The target was a GIY-YIG domain-containing protein from the Microgenomates group.

Target sequence, possibly a single domain of the protein: MKWYVYILKCKDSSLYTGITTNVNRRINEHNSKKGAKSLLGKLPVKLLYNEVFDNQIKAAKREREIKGWRRERKLELVKRVYPEKVKPLKGR

Starting nanobody, numbered sequentially rather than by an antibody scheme: QVQLQESGGGLVQPGGSLRLSCAASGRTSSSDDMSWFRQAPGKEREFVAVAQGLGGGTFYADSVQGRFTVSRDDAKNTVYLQMNSLKPEDTAVYYCAIVRRLRNGALTVYWGQGTQVTVSS

Computed backbone of the complex, before any changes:
Amino acid sequence: MKWYVYILKCKDSSLYTGITTNVNRRINEHNSKKGAKSLLGKLPVKLLYNEVFDNQIKAAKREREIKGWRRERKLELVKRVYPEKVKPLKGR
Amino acid sequence: QVQLQESGGGLVQPGGSLRLSCAASGRTSSSDDMSWFRQAPGKEREFVAVAQGLGGGTFYADSVQGRFTVSRDDAKNTVYLQMNSLKPEDTAVYYCAIVRRLRNGALTVYWGQGTQVTVSS
Repeated sequence: MKWYVYILKCKDSSLYTGITTNVNRRINEHNSKKGAKSLLGKLPVKLLYNEVFDNQIKAAKREREIKGWRRERKLELVKRVYPEKVKPLKGR
Repeated sequence: QVQLQESGGGLVQPGGSLRLSCAASGRTSSSDDMSWFRQAPGKEREFVAVAQGLGGGTFYADSVQGRFTVSRDDAKNTVYLQMNSLKPEDTAVYYCAIVRRLRNGALTVYWGQGTQVTVSS
């Protein structure tokens, strides 16, 4: 079973970190007002970044780590996984 | 949809060498980056090396430049990390990662299970 740690951009440009087994279903739940209560005044949300694990414990640890970061640190991860000297990932 | 399995970790003396391998299976693409990260106890996971897809080249963290070599075999969907001149500071769990940009612009990172590398006298 795959576990996803994800970062969403909210309508107010705030960032939300979550964990799920199905990113598309969870985003649909959020945008249908059936998800996290903290997002109800900030819809719609969209996916900026996710990480995939095959272990719930590892995913939960990673979610706790990312939730503890300041906004600037989360934005660095969303923009690039690597140091600046690495060429940008090609988009598809 | 991507599964990653690292191998080749172990205990080695300072100055020694190890070769890590990571086999990827599932929905892989030659356009994906194949990367190595490491995490020592109490520290954030840090970048080590990447072999970028579509001939994008190789890049290394400053701390390993000249000692480590990353390579990939797209036919086997496998990335390698040759680690030479190992130091106690290289002790960590080493993670293989596939990094992919989705059509909507979002980044996805697939993490492997990790393999322990210990450099100790």

All structures and outcomes were computed rather than measured, each effect coming from a comparison of predicted interfaces.

The first step, Thr108Ile in the nanobody's CDR3, left predicted binding about the same. Threonine had packed against the target's Asn50 and formed a hydrogen bond with it. Isoleucine, lacking a hydroxyl, gave up that bond but kept the packing and also reached the target's Val52. The added nonpolar contact may have offset the loss. The starting design remained the running best.

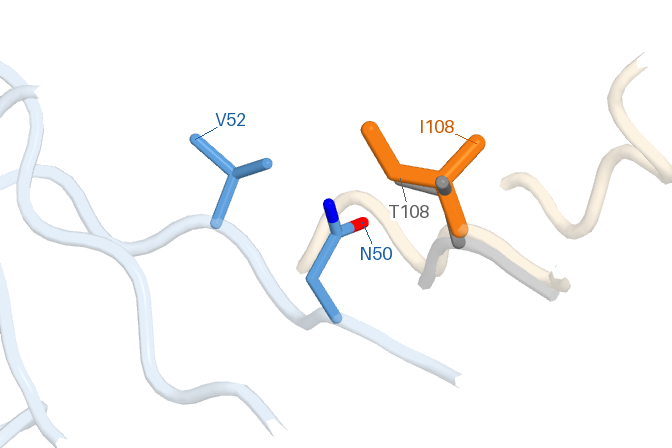
Thr108Ile beside the target's Asn50 and Val52, with the old side chain gray, the new one orange and target residues blue. Here and below, any dashes link polar atoms that lie close in one sampled model; the text counts only contacts that most of the models share.

Arg103Asp, also in CDR3, made no appreciable difference to predicted binding and was not kept. The arginine had only grazed the target's Arg92, and aspartate found no steady partner. Reversing a charge this far out on the rim apparently mattered little.

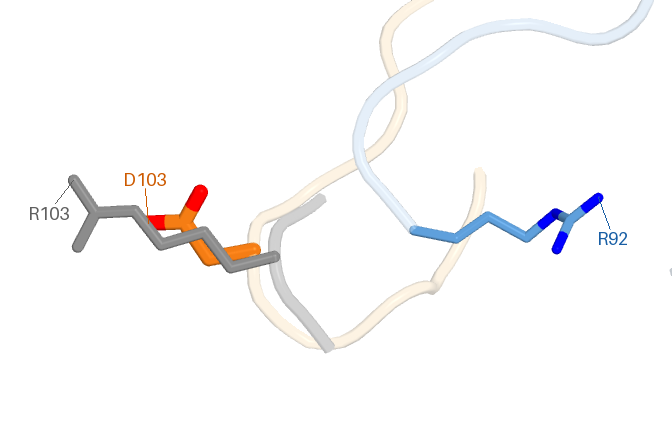
Arg103Asp with the target's Arg92.

With Thr108Tyr, predicted binding was weaker than for the running best. The model could no longer place the nanobody with confidence, so no new contacts could be set against threonine's bond to the target's Asn50. Since isoleucine had been tolerated, the bulk of the ring was a likelier cause than the loss of that bond. Threonine stayed.

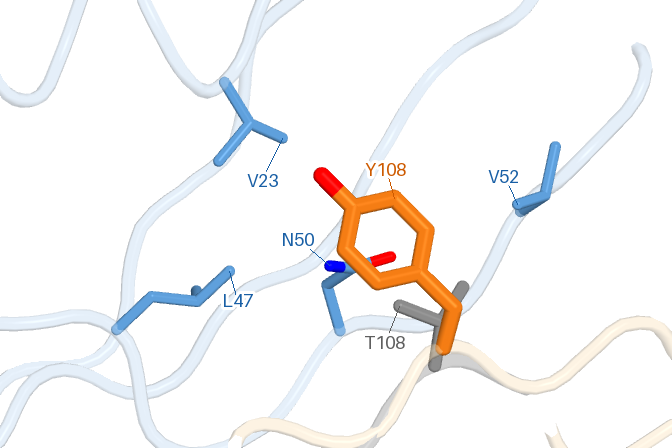
Thr108Tyr with the target's Val23, Leu47, Asn50 and Val52.

Gly56Ile in CDR2 had essentially no effect on predicted binding and was set aside. Glycine had lain at the fringe of the target's Lys87, and isoleucine made no lasting contact. A hydrophobic side chain offers little when there is no surface to bury it against.

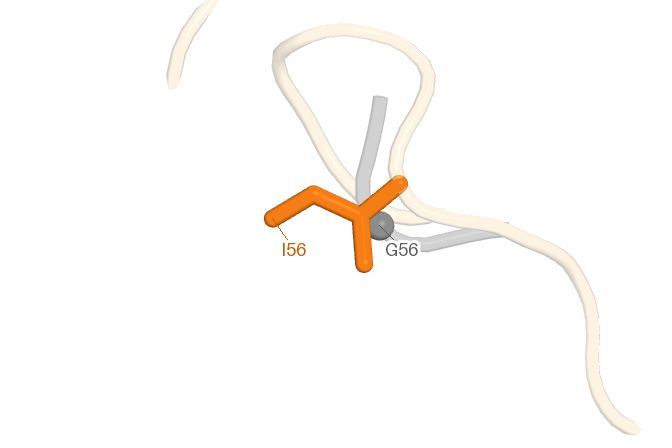
Gly56Ile, with the old binder laid onto the new pose and no target residue near enough to be drawn.

Val109Thr in CDR3 made predicted binding far weaker, left no reliable pose and was rejected. Valine had packed against the target's Tyr49, Glu51 and Val81, while its backbone paired with Asn50 and Val52 along a target strand. Threonine has nearly the same shape but replaces a methyl with a hydroxyl. Burying that polar group in a largely nonpolar site was probably costly.

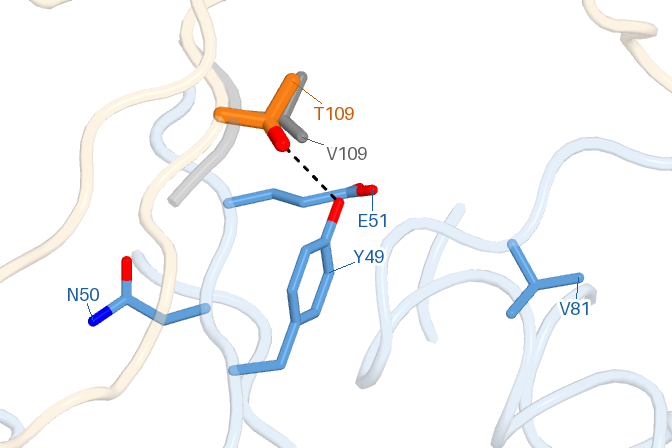
Val109Thr among the target's Tyr49, Asn50, Glu51 and Val81.

Predicted binding weakened with Arg100Leu in CDR3, and arginine was retained. It had barely reached the target's Leu89, and leucine held no steady contact. Elsewhere, the nanobody's Asp33 lost its packing on the target's Leu89, and its Phe37 came away from the target's Tyr82. The direct contacts did not explain the result, which may have reflected a change in loop shape.

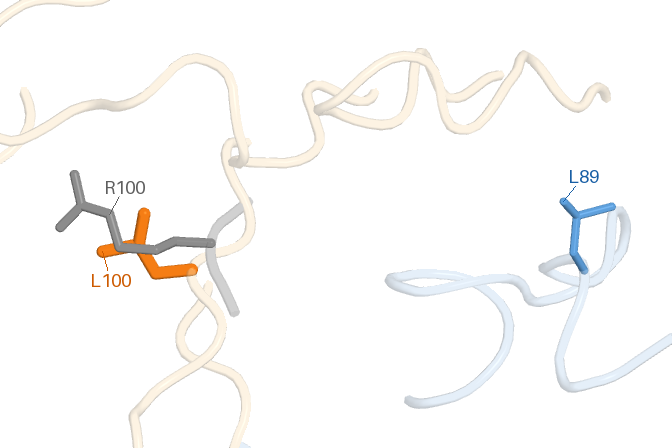
Arg100Leu with the target's Leu89.

Val99Met, the neighboring CDR3 substitution, gave weaker predicted binding and was dropped. Methionine packed on the target's Val81 and Tyr82 just as valine had, but the nanobody's Arg101 and Leu107 lost their contacts with the target's Leu89. A longer, more flexible chain may have fitted less well than a compact, branched one.

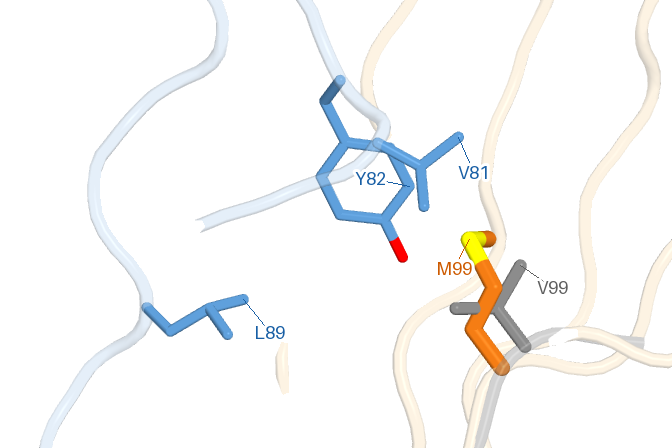
Val99Met with the target's Val81, Tyr82 and Leu89.

After Ser35Thr in CDR1, predicted binding was about unchanged. Serine had only brushed the target's Tyr82, whereas threonine packed on it and formed a hydrogen bond. Contacts with the target's Lys2 and Leu89 disappeared at the same time. A better local contact thus brought no net gain, and the substitution was not adopted.

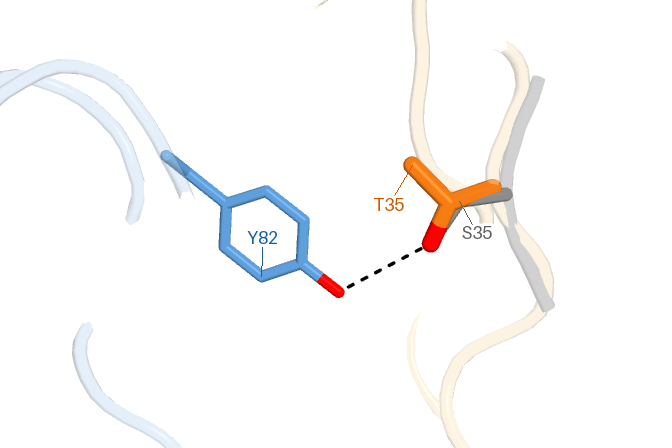
Ser35Thr beside the target's Tyr82.

Tyr110Thr in CDR3 left predicted binding level with the running best and was not carried forward. Threonine packed on the target's Val52 as tyrosine had, suggesting that this contact did not need an aromatic ring. Elsewhere, the nanobody's Asp33 gained a salt bridge to the target's Arg92, while its Arg101 lost a hydrogen bond.

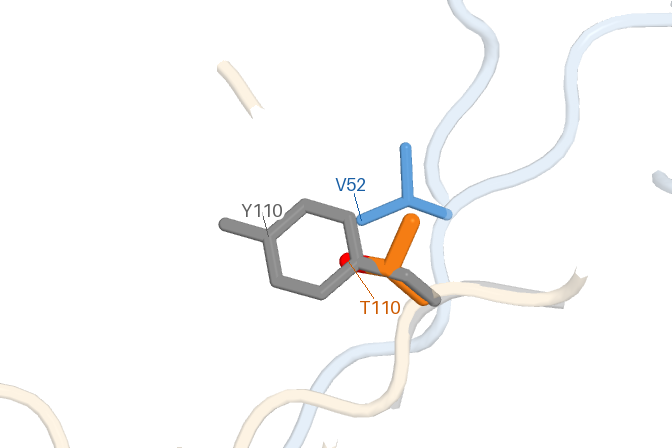
Tyr110Thr beside the target's Val52.

Ser35Gly weakened predicted binding and was discarded. No dependable pose emerged, a result that serine's marginal contact with the target's Tyr82 hardly explained. Because threonine had been tolerated, a small side chain here may have supported the nanobody's own structure, which glycine would make more flexible.

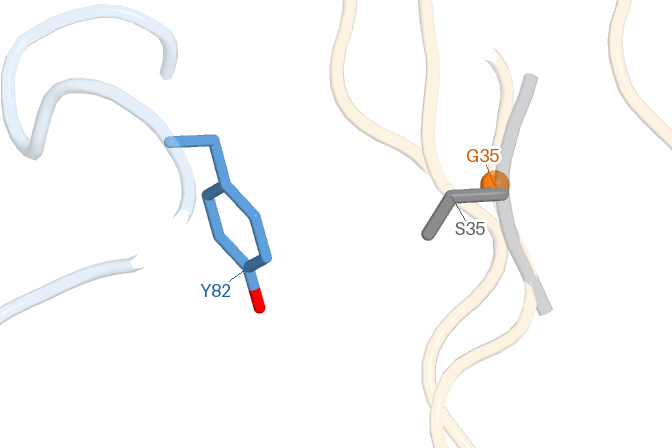
Ser35Gly beside the target's Tyr82.

Predicted binding became far weaker with Val99Tyr, so valine stayed. Where valine had sat against the target's Val81 and Tyr82, tyrosine yielded no trustworthy arrangement of the complex. Together with the methionine result, this suggested a site with little room for a larger residue.

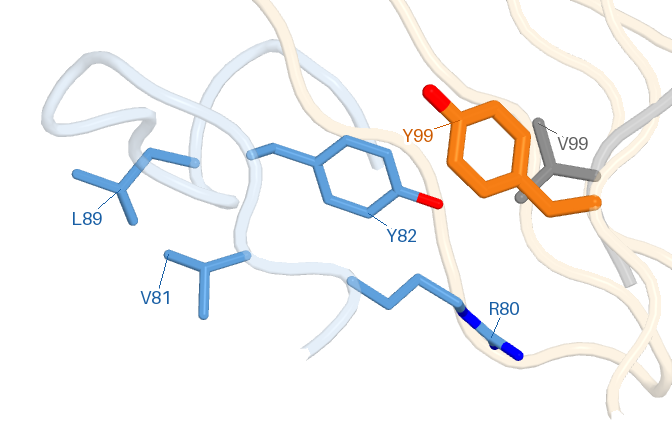
Val99Tyr with the target's Arg80, Val81, Tyr82 and Leu89.

Gln52Arg in CDR2 made predicted binding stronger and became the running best. Glutamine had formed a hydrogen bond to the backbone of the target's Lys87. Arginine instead bonded to the backbone of Pro83 and packed along Tyr82, Pro83 and Lys85, despite sharing the lysine's positive charge. The pose shifted as well. The nanobody's Phe47 met the target's Arg80 and its Arg101 met the target's Tyr82, while its Asp33 lost a hydrogen bond to that tyrosine. The gain could therefore have come from the new seating as much as from arginine's own contacts.

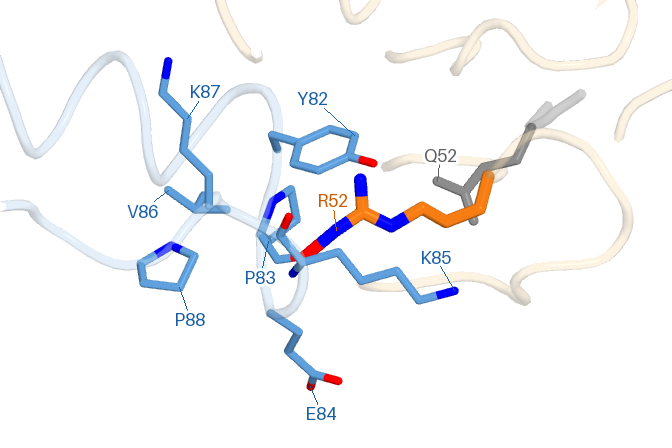
Gln52Arg beside the target's loop from Tyr82 to Pro88.

Arg52Gly, made on this new design, kept predicted binding about the same, and arginine remained. Glycine had no stable contact, but the pose moved again, bringing the nanobody's Val50 onto the target's Val86 and its Phe59 onto the target's Lys85. Arginine's contacts were evidently replaceable. Its earlier advantage may have owed something to removing glutamine and letting the interface resettle.

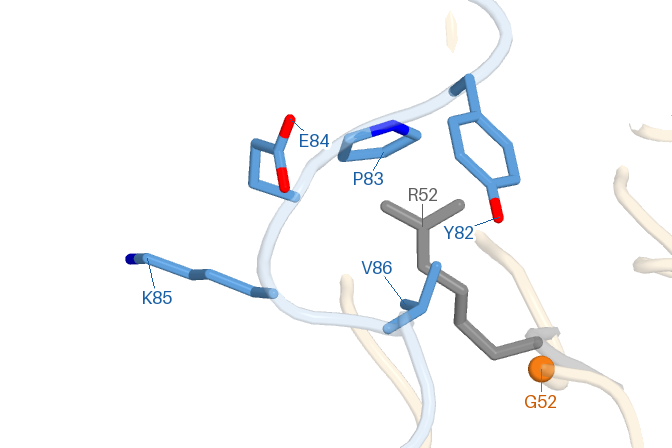
Arg52Gly beside the target's loop from Tyr82 to Val86.

Asp33Asn in CDR1 strengthened predicted binding and joined Arg52 in the running best. Both residues packed on the target's Tyr82. The nanobody's Val99 regained contact with that ring, while its Arg52 lost both the ring and the bond to the target's Pro83. Aspartate had already lost its hydrogen bond to Tyr82, so a neutral amide was plausibly easier to bury there than an unpaired charge.

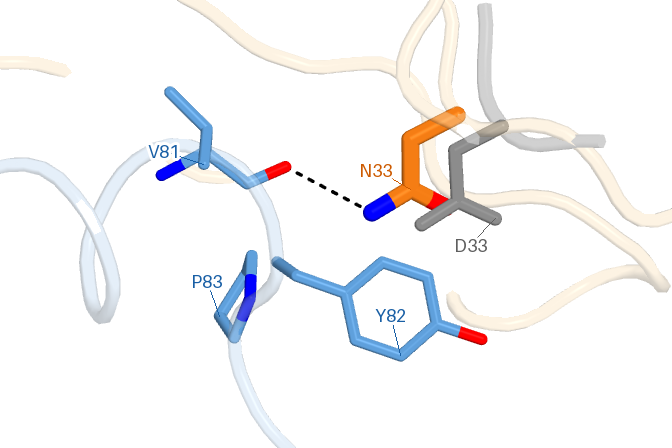
Asp33Asn with the target's Val81, Tyr82 and Pro83.

Val99Tyr, tried again with Arg52 and Asn33 in place, once more made predicted binding far weaker and was rejected. Valine's packing on the target's Val81 and Tyr82 gave way to a complex that could not be modelled with confidence. The altered pose had apparently opened no space for a ring.

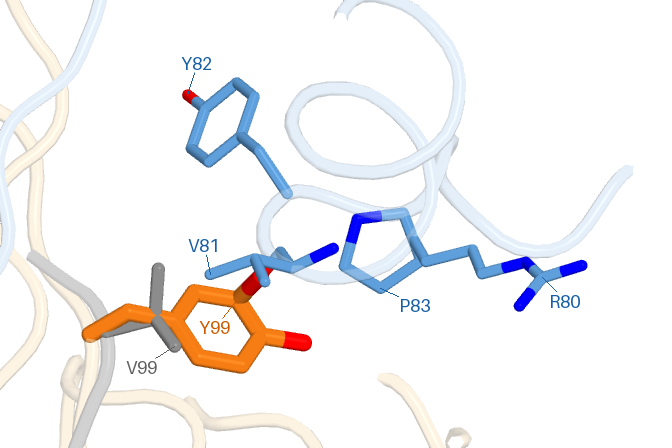
Val99Tyr with the target's Arg80, Val81, Tyr82 and Pro83.

With Leu107Val in CDR3, predicted binding was much weaker, and leucine was kept. Leucine had packed on the target's Tyr49, Val78 and Tyr82 while pairing its backbone with Leu48 and Asn50. Valine preserved the pairing and both tyrosine contacts, but lost Val78 and an additional hydrogen bond to Asn50. One carbon shorter, it probably could not fill the space between the target's strand and helix.

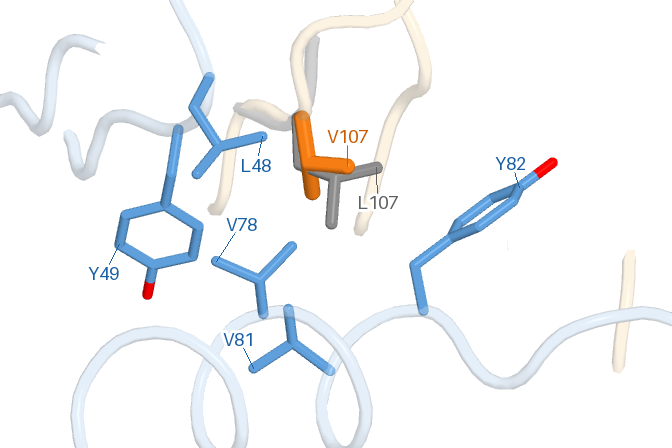
Leu107Val among the target's Leu48, Tyr49, Val78, Val81 and Tyr82.

Leu54Ile in CDR2 produced no real change in predicted binding and was passed over. Leucine had scarcely touched the target's Lys85, and isoleucine had no consistent contact. Moving the branch point of a peripheral side chain seemed immaterial.

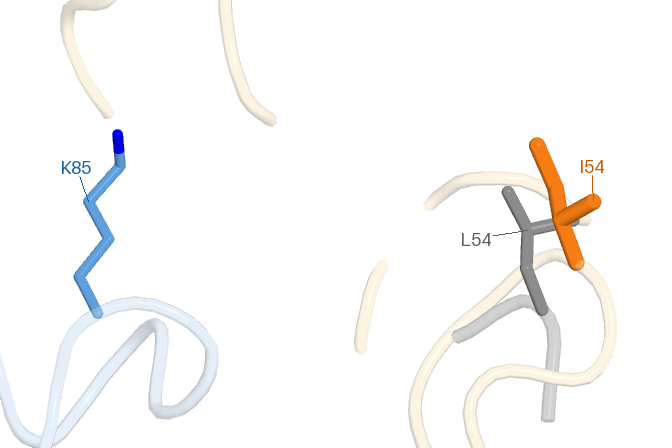
Leu54Ile with the target's Lys85.

Leu107Tyr led to weaker predicted binding and was not retained. Tyrosine kept the backbone pairing and packed on the target's Val78, Val81 and Tyr82, but lost Tyr49 and the additional bond to Asn50. Farther away, the nanobody's Glu44 parted from the target's Trp69. With valine seemingly too short and the ring sitting differently, leucine appeared to match this pocket best of the three.

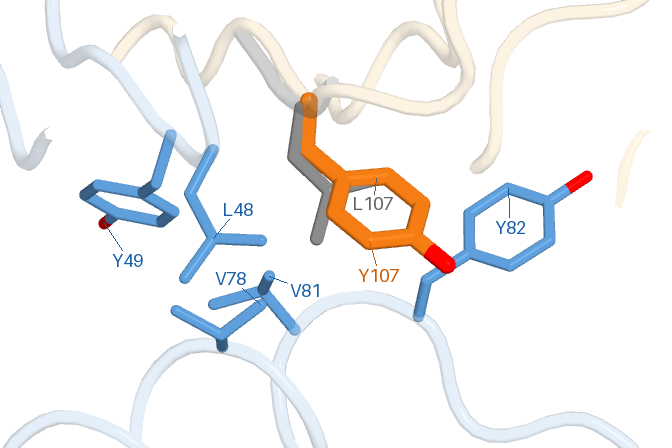
Leu107Tyr among the target's Leu48, Tyr49, Val78, Val81 and Tyr82.

Val99Thr made predicted binding far stronger and became the running best. Threonine packed on the target's Val81 and Tyr82 as valine had. The nanobody's Arg52 recovered its bond to the backbone of the target's Pro83, while its Val109 lost contact with the target's Glu51. These small changes did not account for so large a gain. Threonine kept the compact shape that methionine and tyrosine lacked, and its hydroxyl may have suited the local environment, although it showed no hydrogen bond to the target.

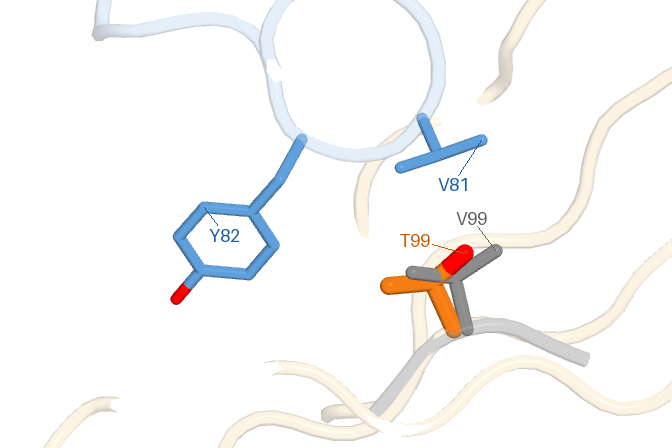
Val99Thr beside the target's Val81 and Tyr82.

The best design overall carried Asp33Asn, Gln52Arg and Val99Thr. Its interface was modelled with confidence, and its predicted binding was far stronger than that of the starting nanobody.

Final sequence: QVQLQESGGGLVQPGGSLRLSCAASGRTSSSDNMSWFRQAPGKEREFVAVARGLGGGTFYADSVQGRFTVSRDDAKNTVYLQMNSLKPEDTAVYYCAITRRLRNGALTVYWGQGTQVTVSS

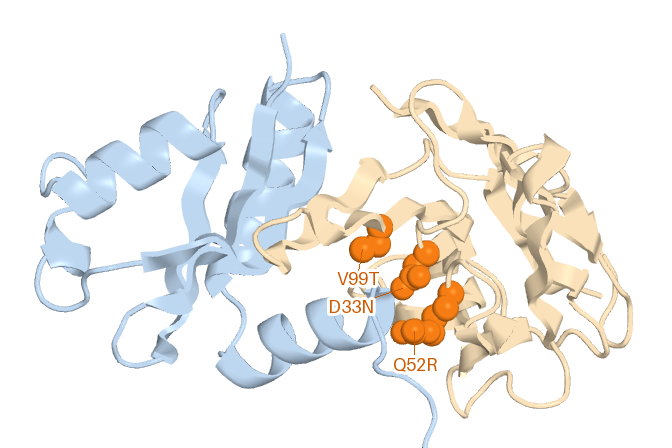
The final complex, with the target pale blue, the binder pale orange and the side chains that differ from the start as orange spheres.

For this target, the predictions favored a binder whose CDR3 paired with the strand from Leu48 to Val52 and filled the space beside the target's Tyr49, Val81 and Tyr82. The preferred side chains were leucine at binder position 107 and nonpolar valine at 109, with a modestly sized threonine or isoleucine between them. Against the target's Val81 and Tyr82, they favored a small, branched residue at binder position 99, ideally threonine, and neutral asparagine at 33, which in the final model also bonded to the backbone of the target's Val81. The same exchange of valine for threonine had opposite effects at 99 and 109, so polarity had to be judged site by site.

Around this core, the nanobody's framework residues Phe37, Glu44, Phe47 and Trp111 met the target's Val81, Arg73, Arg80 and Glu51 respectively, although none was varied. At binder position 52, arginine was favored over glutamine, but glycine did about as well as arginine. Positions 54, 56, 103 and 110 accepted the substitutions tried without benefit. The predictions argued against long or aromatic side chains at 99, a ring at 107 or 108, a shorter chain at 107, a hydroxyl at 109, glycine at 35 and leucine in place of Arg100.